Engineer: The target is a nucleotidyltransferase from the Bacteroidota/Chlorobiota group: MDKKYALNIAKRFSAEIKNIISAENVILFGSYAKGNYHKWSDIDIAIIVKNSNFDYFDIYKKLGAITLKLDTRIEPIIMDRTKDYSGFIESIKKEGIVIRS

The starting nanobody, numbered sequentially along its chain: QVQLQESGGGLVQAGGSLRLSCAASEHSFSLRTMGWFRQAPGKEREFVAAIIGRRGYTYYADSVKGRFTISRDNAKRTQYLQMSSLKPEDTAVYYCAALSVPPADSDPELYQYWGQGTQVTVSS

Analyst: All structures and binding outcomes here are computed, not measured.

Engineer: What do A104V and Q112E do together in the binder's CDR3?

Analyst: Predicted binding is improved, and this variant becomes the incumbent. Like the alanine, V104 makes a backbone hydrogen bond with target I78 and rests against target M79 and F88. E112 keeps the glutamine's contact with target F57. Valine may fill its hydrophobic site better, but the two replacements cannot be credited separately.

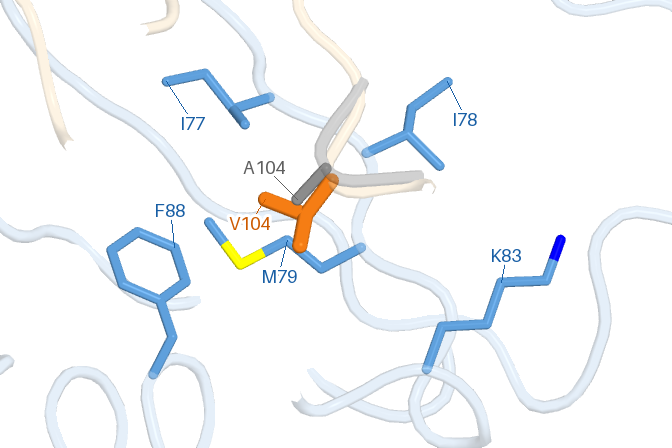
A104V beside target I78, M79 and F88, with the old side chain gray, the new one orange and target residues blue. Dashes in these pictures mark polar contacts in a single prediction; the text counts only contacts that most of the models share.

Engineer: What about G53K in CDR2?

Analyst: It is predicted to weaken binding greatly. The glycine only grazes target E75, and although lysine might seem a natural partner for that acid, the variant has no reliable modelled placement. The loop may need glycine's small size or backbone freedom.

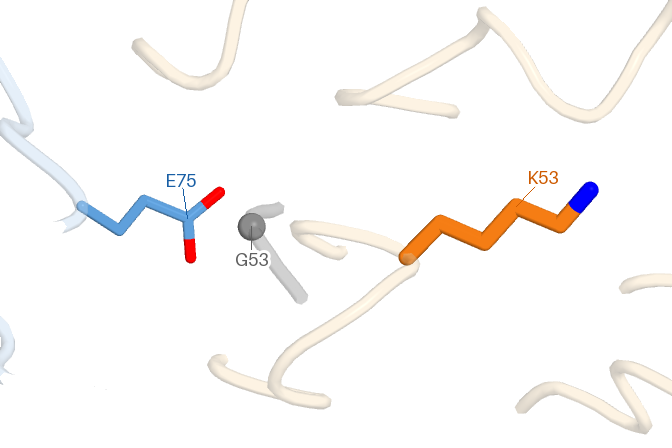
G53K near target E75, with the variant laid onto the earlier design's pose.

Engineer: And Y57L, also in CDR2?

Analyst: The modelled interface deteriorates sharply. The tyrosine lies against target F29, G30, D44, I77 and F88, and hydrogen-bonds to D44. Leucine reaches only F29 and F88. A shorter, branched side chain probably cannot cover the surface that a flat ring spans.

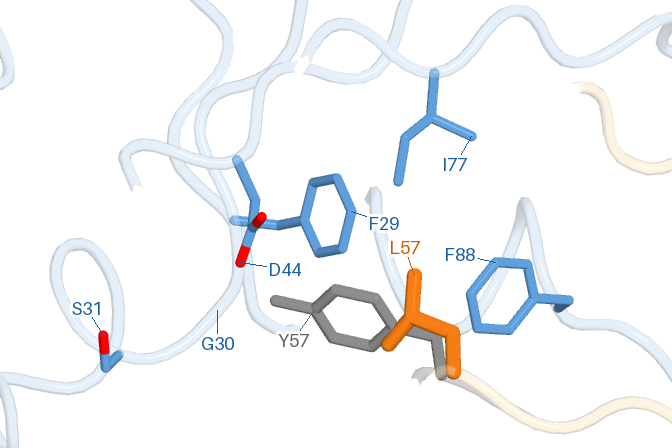
Y57L among target F29, G30, D44, I77 and F88.

Engineer: How does R54S in CDR2 fare with S106L in CDR3?

Analyst: Predicted binding is greatly reduced. In the incumbent, R54 forms a salt bridge with target D42 and hydrogen bonds involving the backbone at target R73 and I74, while its own backbone bonds to E75. S106 hydrogen-bonds to target Y85. The variant cannot be placed with confidence. Losing arginine's charge and reach is a plausible cause, though S106L may contribute.

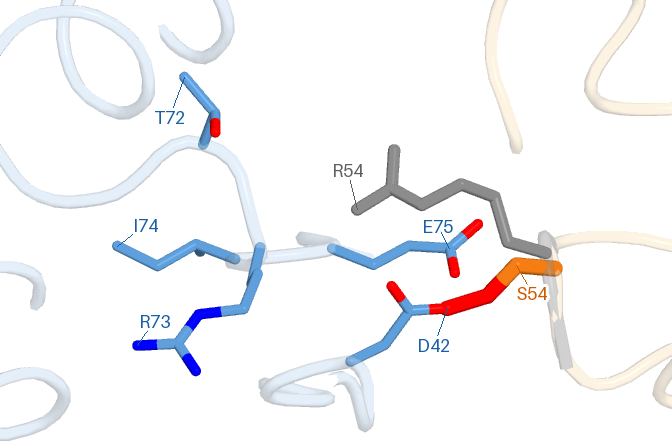
R54S beside target D42, R73, I74 and E75.

Engineer: What happens with P103V in CDR3?

Analyst: This is predicted to strengthen binding, and it is carried forward. Valine touches target Y56 and Y60 just as proline does, but the neighboring binder V104 gains a backbone hydrogen bond with target D80. Removing proline's ring may let the loop lie more favorably along the target strand. Hydrogen bonds from the binder's framework to target S86 are lost despite the overall gain.

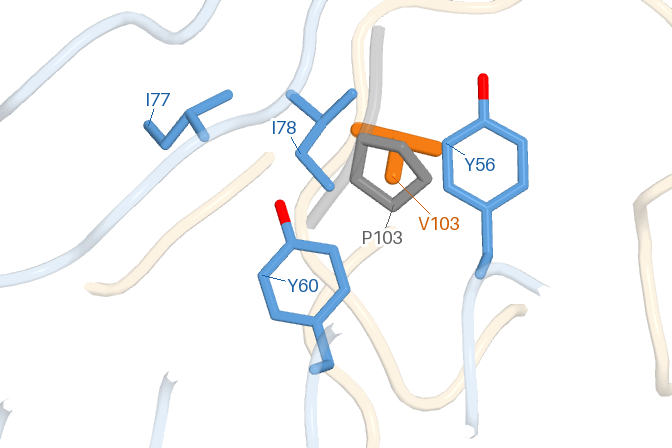
P103V next to target Y56 and Y60.

Engineer: Suppose the binder takes F29S in CDR1 and L99G in CDR3.

Analyst: That variant is inferior by the score. Binder position 29 has no persistent target contact with either side chain. L99, however, rests against target F57, and glycine gives that up. Binder P102 also loses its contact with target I77, and binder D105 its packing with target Y56. The missing leucine is the likelier cause, though this pair cannot establish it.

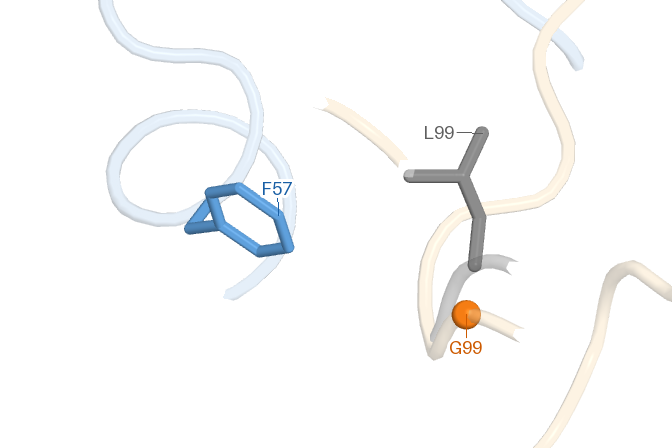
L99G beside target F57.

Engineer: What does E109S in CDR3 do?

Analyst: Predicted binding is essentially unchanged, so the incumbent stays. Neither glutamate nor serine makes lasting contact with the target, which probably explains why the charge matters little.

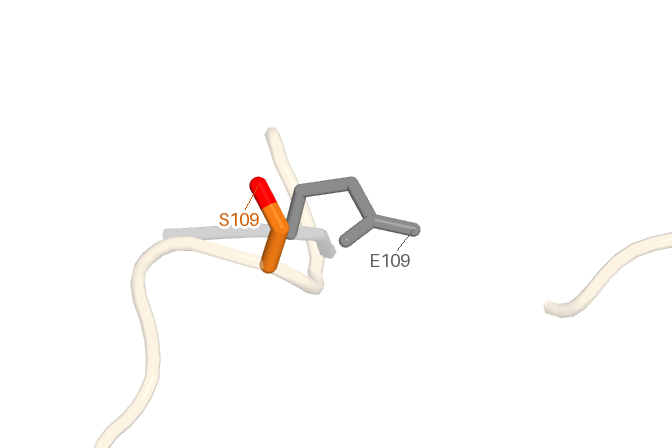
E109S, with no target residue close enough to be drawn.

Engineer: And V104T in CDR3?

Analyst: It is predicted to diminish binding. In the incumbent, V104 makes backbone hydrogen bonds with target I78 and D80 and nestles among target M79, D84, F88 and I89. Threonine retains only the F88 contact. The two side chains have nearly the same shape, so the likely problem is a hydroxyl in a largely hydrophobic site, unsettling the backbone pairing as well.

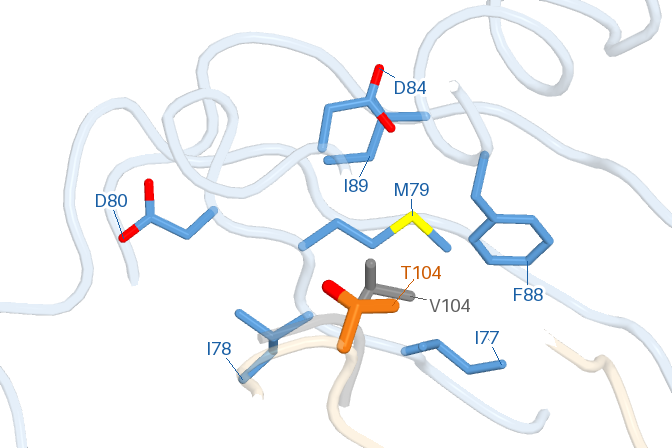
V104T among target I78, M79, D80, D84, F88 and I89.

Engineer: How about F29S in the binder's CDR1 with R55G and Y57F in CDR2?

Analyst: The modelled interface improves, and all three replacements enter the incumbent. Binder S29 makes no lasting target contact. R55 only brushes target S31, D42, D44 and E75, and glycine still skims D42 and E75. Binder F57 loses the tyrosine's hydrogen bond to target D44 and its F88 contact, but covers target F29, G30, D44 and I77.

Elsewhere, binder D62 gains a hydrogen bond to target S86, while binder R32 loses its salt bridge with target E75. These mixed changes do not clearly explain the gain, but they suggest that the ring at binder position 57 can do without its hydroxyl.

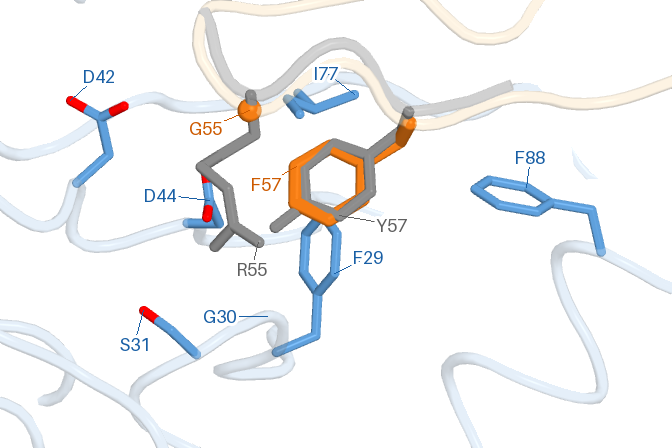
Y57F and R55G near target F29, G30, S31, D42, D44, I77 and F88.

Engineer: What comes of G53P in CDR2 with P102Y in CDR3?

Analyst: Predicted binding is reduced by a wide margin. P53 loses the glycine's light touch on target E75. Y102 keeps the proline's contacts with target Y60 and I77 and adds a hydrogen bond to E75. Yet the binder shifts, and its R54 loses hydrogen bonds to target R73 and E75, though it gains a salt bridge with D44. Proline may distort CDR2, which would fit a need for glycine at 53, but the bulky tyrosine could also be responsible.

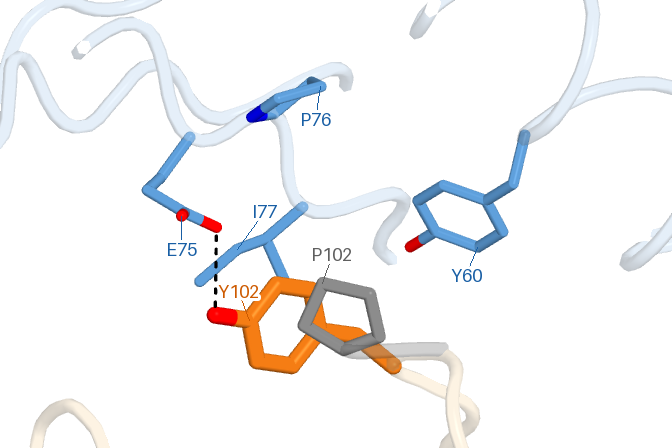
P102Y beside target Y60, E75 and I77.

Engineer: What does L99G in CDR3 do alone?

Analyst: The modelled interface deteriorates. The leucine's contact with target F57 disappears again, and new hydrogen bonds from the framework to target S86 do not compensate. This isolates the replacement and suggests that covering the target's aromatic ring with a hydrophobic side chain is worthwhile.

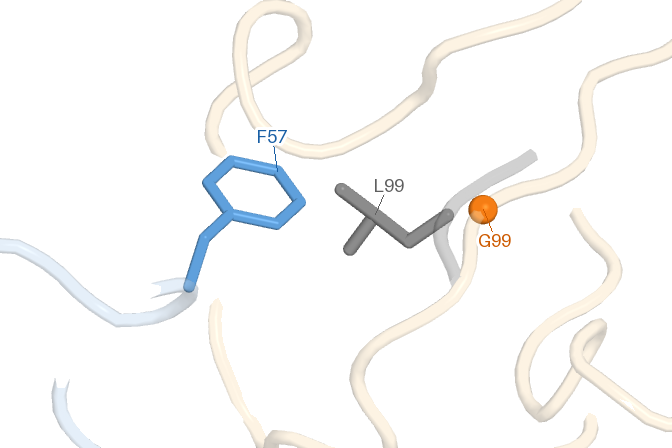
L99G next to target F57.

Engineer: And T58L in CDR2?

Analyst: It is predicted to weaken binding. Threonine and leucine both make only glancing contact with target F88, so direct contacts do not explain the result. The effect may be indirect: binder Y59 moves from target Y85 toward K83 and S86, and binder R54 loses its hydrogen bond to the backbone of target R73.

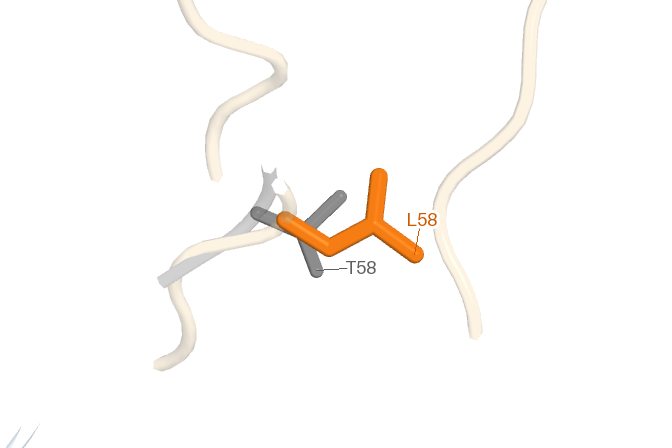
T58L, with no target residue near enough to be drawn.

Engineer: What if the binder has F57Y in CDR2, plus E109S and L110V in CDR3?

Analyst: The variant is about level with the incumbent by the score and is not kept. The restored tyrosine regains the hydrogen bond to target D44 and touches target F88 in place of I77. S109 stays clear of the target, and V110 preserves the leucine's contact with target Y56. The extra hydrogen bond brings no evident net benefit, perhaps because both partners must shed water to form it.

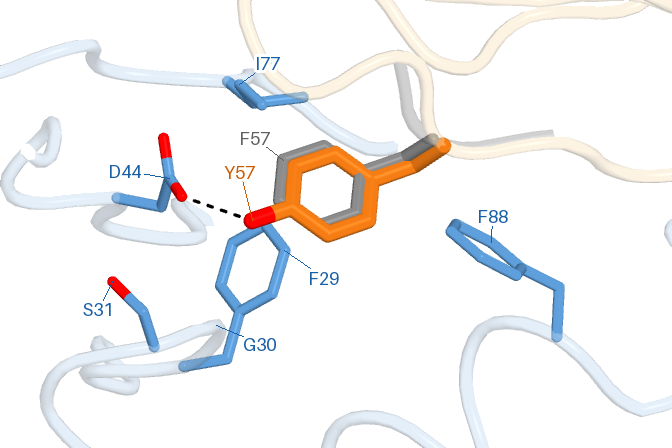
F57Y among target F29, G30, D44, I77 and F88.

Engineer: How does the binder's F57Y fare with S30G in CDR1?

Analyst: Predicted binding stays much the same, and the incumbent remains. Binder position 30 has no stable target contact before or after. The tyrosine keeps all the phenylalanine's contacts, adding target F88 and the hydrogen bond to target D44. Either aromatic ring appears to serve.

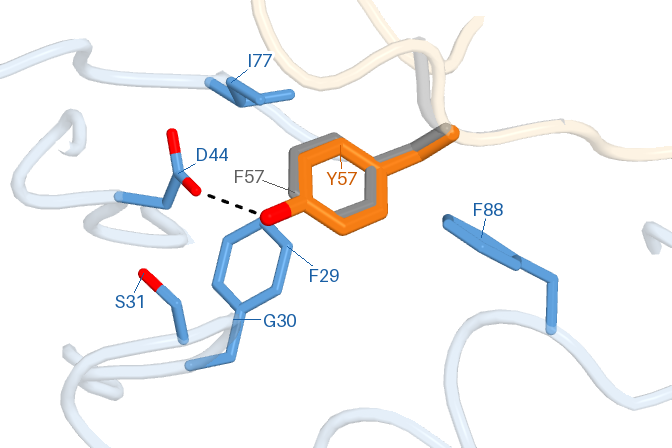
F57Y beside target F29, G30, D44, I77 and F88.

Engineer: What about M34L in CDR1 with E109S in CDR3?

Analyst: The score hardly moves, so neither is adopted. Neither position engages the target consistently, before or after. Leucine also preserves methionine's hydrophobic character, which presumably suits the nanobody's own fold.

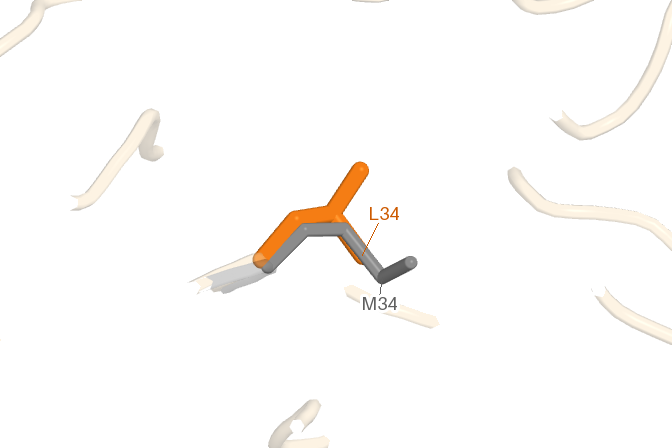
M34L, with no target residue close enough to appear.

Engineer: And the binder's S30G, F57Y and L110V together, across all three CDRs?

Analyst: Predicted binding is effectively unchanged, and the incumbent stands. Binder G30 makes no lasting contact, the tyrosine hydrogen-bonds to target D44 while trading I77 for F88, and V110 still meets target Y56. Binder R54 loses its hydrogen bond to target R73 at no evident net cost, so that bond alone seems dispensable.

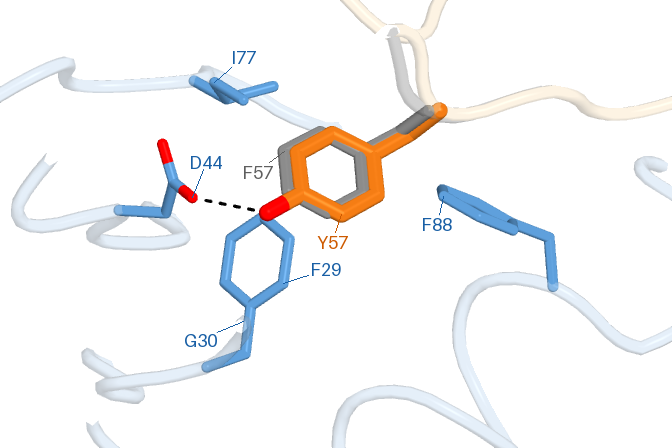
F57Y near target F29, G30, D44, I77 and F88.

Engineer: What do P102I and V103K do in CDR3?

Analyst: They are predicted to diminish binding severely. I102 keeps the proline's contacts with target Y60 and I77 and also reaches E75. K103 still touches target Y56 but loses the valine's contact with target Y60, and binder L99 parts from target F57. A long, charged side chain probably suits this aromatic patch poorly, although losing proline's rigidity at 102 may also matter.

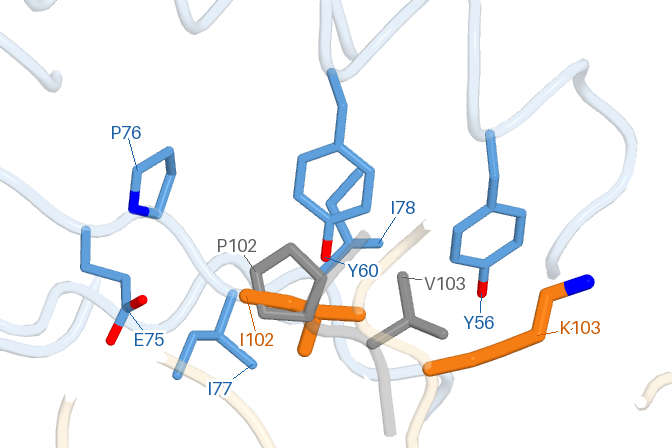
P102I and V103K beside target Y56, Y60, E75 and I77.

Engineer: Which design is best overall?

Analyst: It is the incumbent, carrying F29S, R55G, Y57F, P103V, A104V and Q112E. Its predicted binding is greatly improved over the start, and its interface is modelled with confidence: QVQLQESGGGLVQAGGSLRLSCAASEHSSSLRTMGWFRQAPGKEREFVAAIIGRGGFTYYADSVKGRFTISRDNAKRTQYLQMSSLKPEDTAVYYCAALSVPVVDSDPELYEYWGQGTQVTVSS

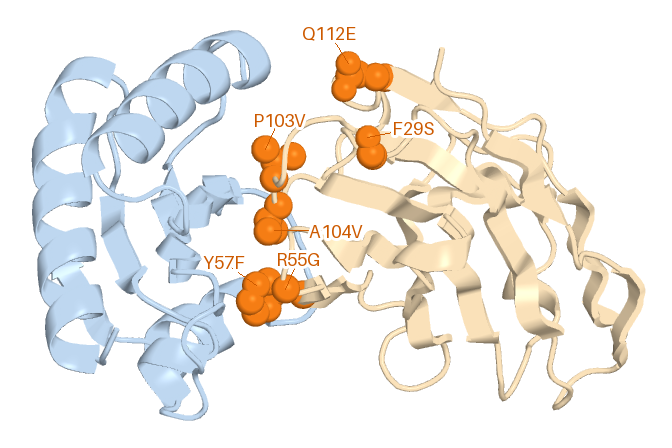
The whole final complex, with the target pale blue, the binder pale orange and side chains that differ from the start as orange spheres.

Engineer: What does this target want from a binder?

Analyst: The predictions favor hydrophobic CDR3 side chains against the target's aromatic patch of Y56, F57 and Y60, supplied by binder L99, V101, P102, V103 and L110, with valine tolerated at 110. They also favor a small nonpolar residue at 104, whose side chain meets target M79 and F88 while its backbone pairs with target I78 and D80. Binder D105 adds a salt bridge with target K83.

In CDR2, the favored arrangement has glycine at 53, arginine at 54 facing target D42 and E75, and phenylalanine or tyrosine at 57 over target F29, G30 and D44. Binder Y59 lies against target Y85 and F88. Binder positions 29, 30, 34 and 109 sit outside the interface and look more permissive.

The predictions argue against lysine at binder position 53, leucine at 57 or 58, glycine at 99 and threonine at 104. With less certainty, since each comes only in a pair, they also disfavor serine at 54, leucine at 106, proline at 53, tyrosine or isoleucine at 102 and lysine at 103. Overall, they favor preserving nonpolar coverage and backbone pairing over adding side-chain hydrogen bonds.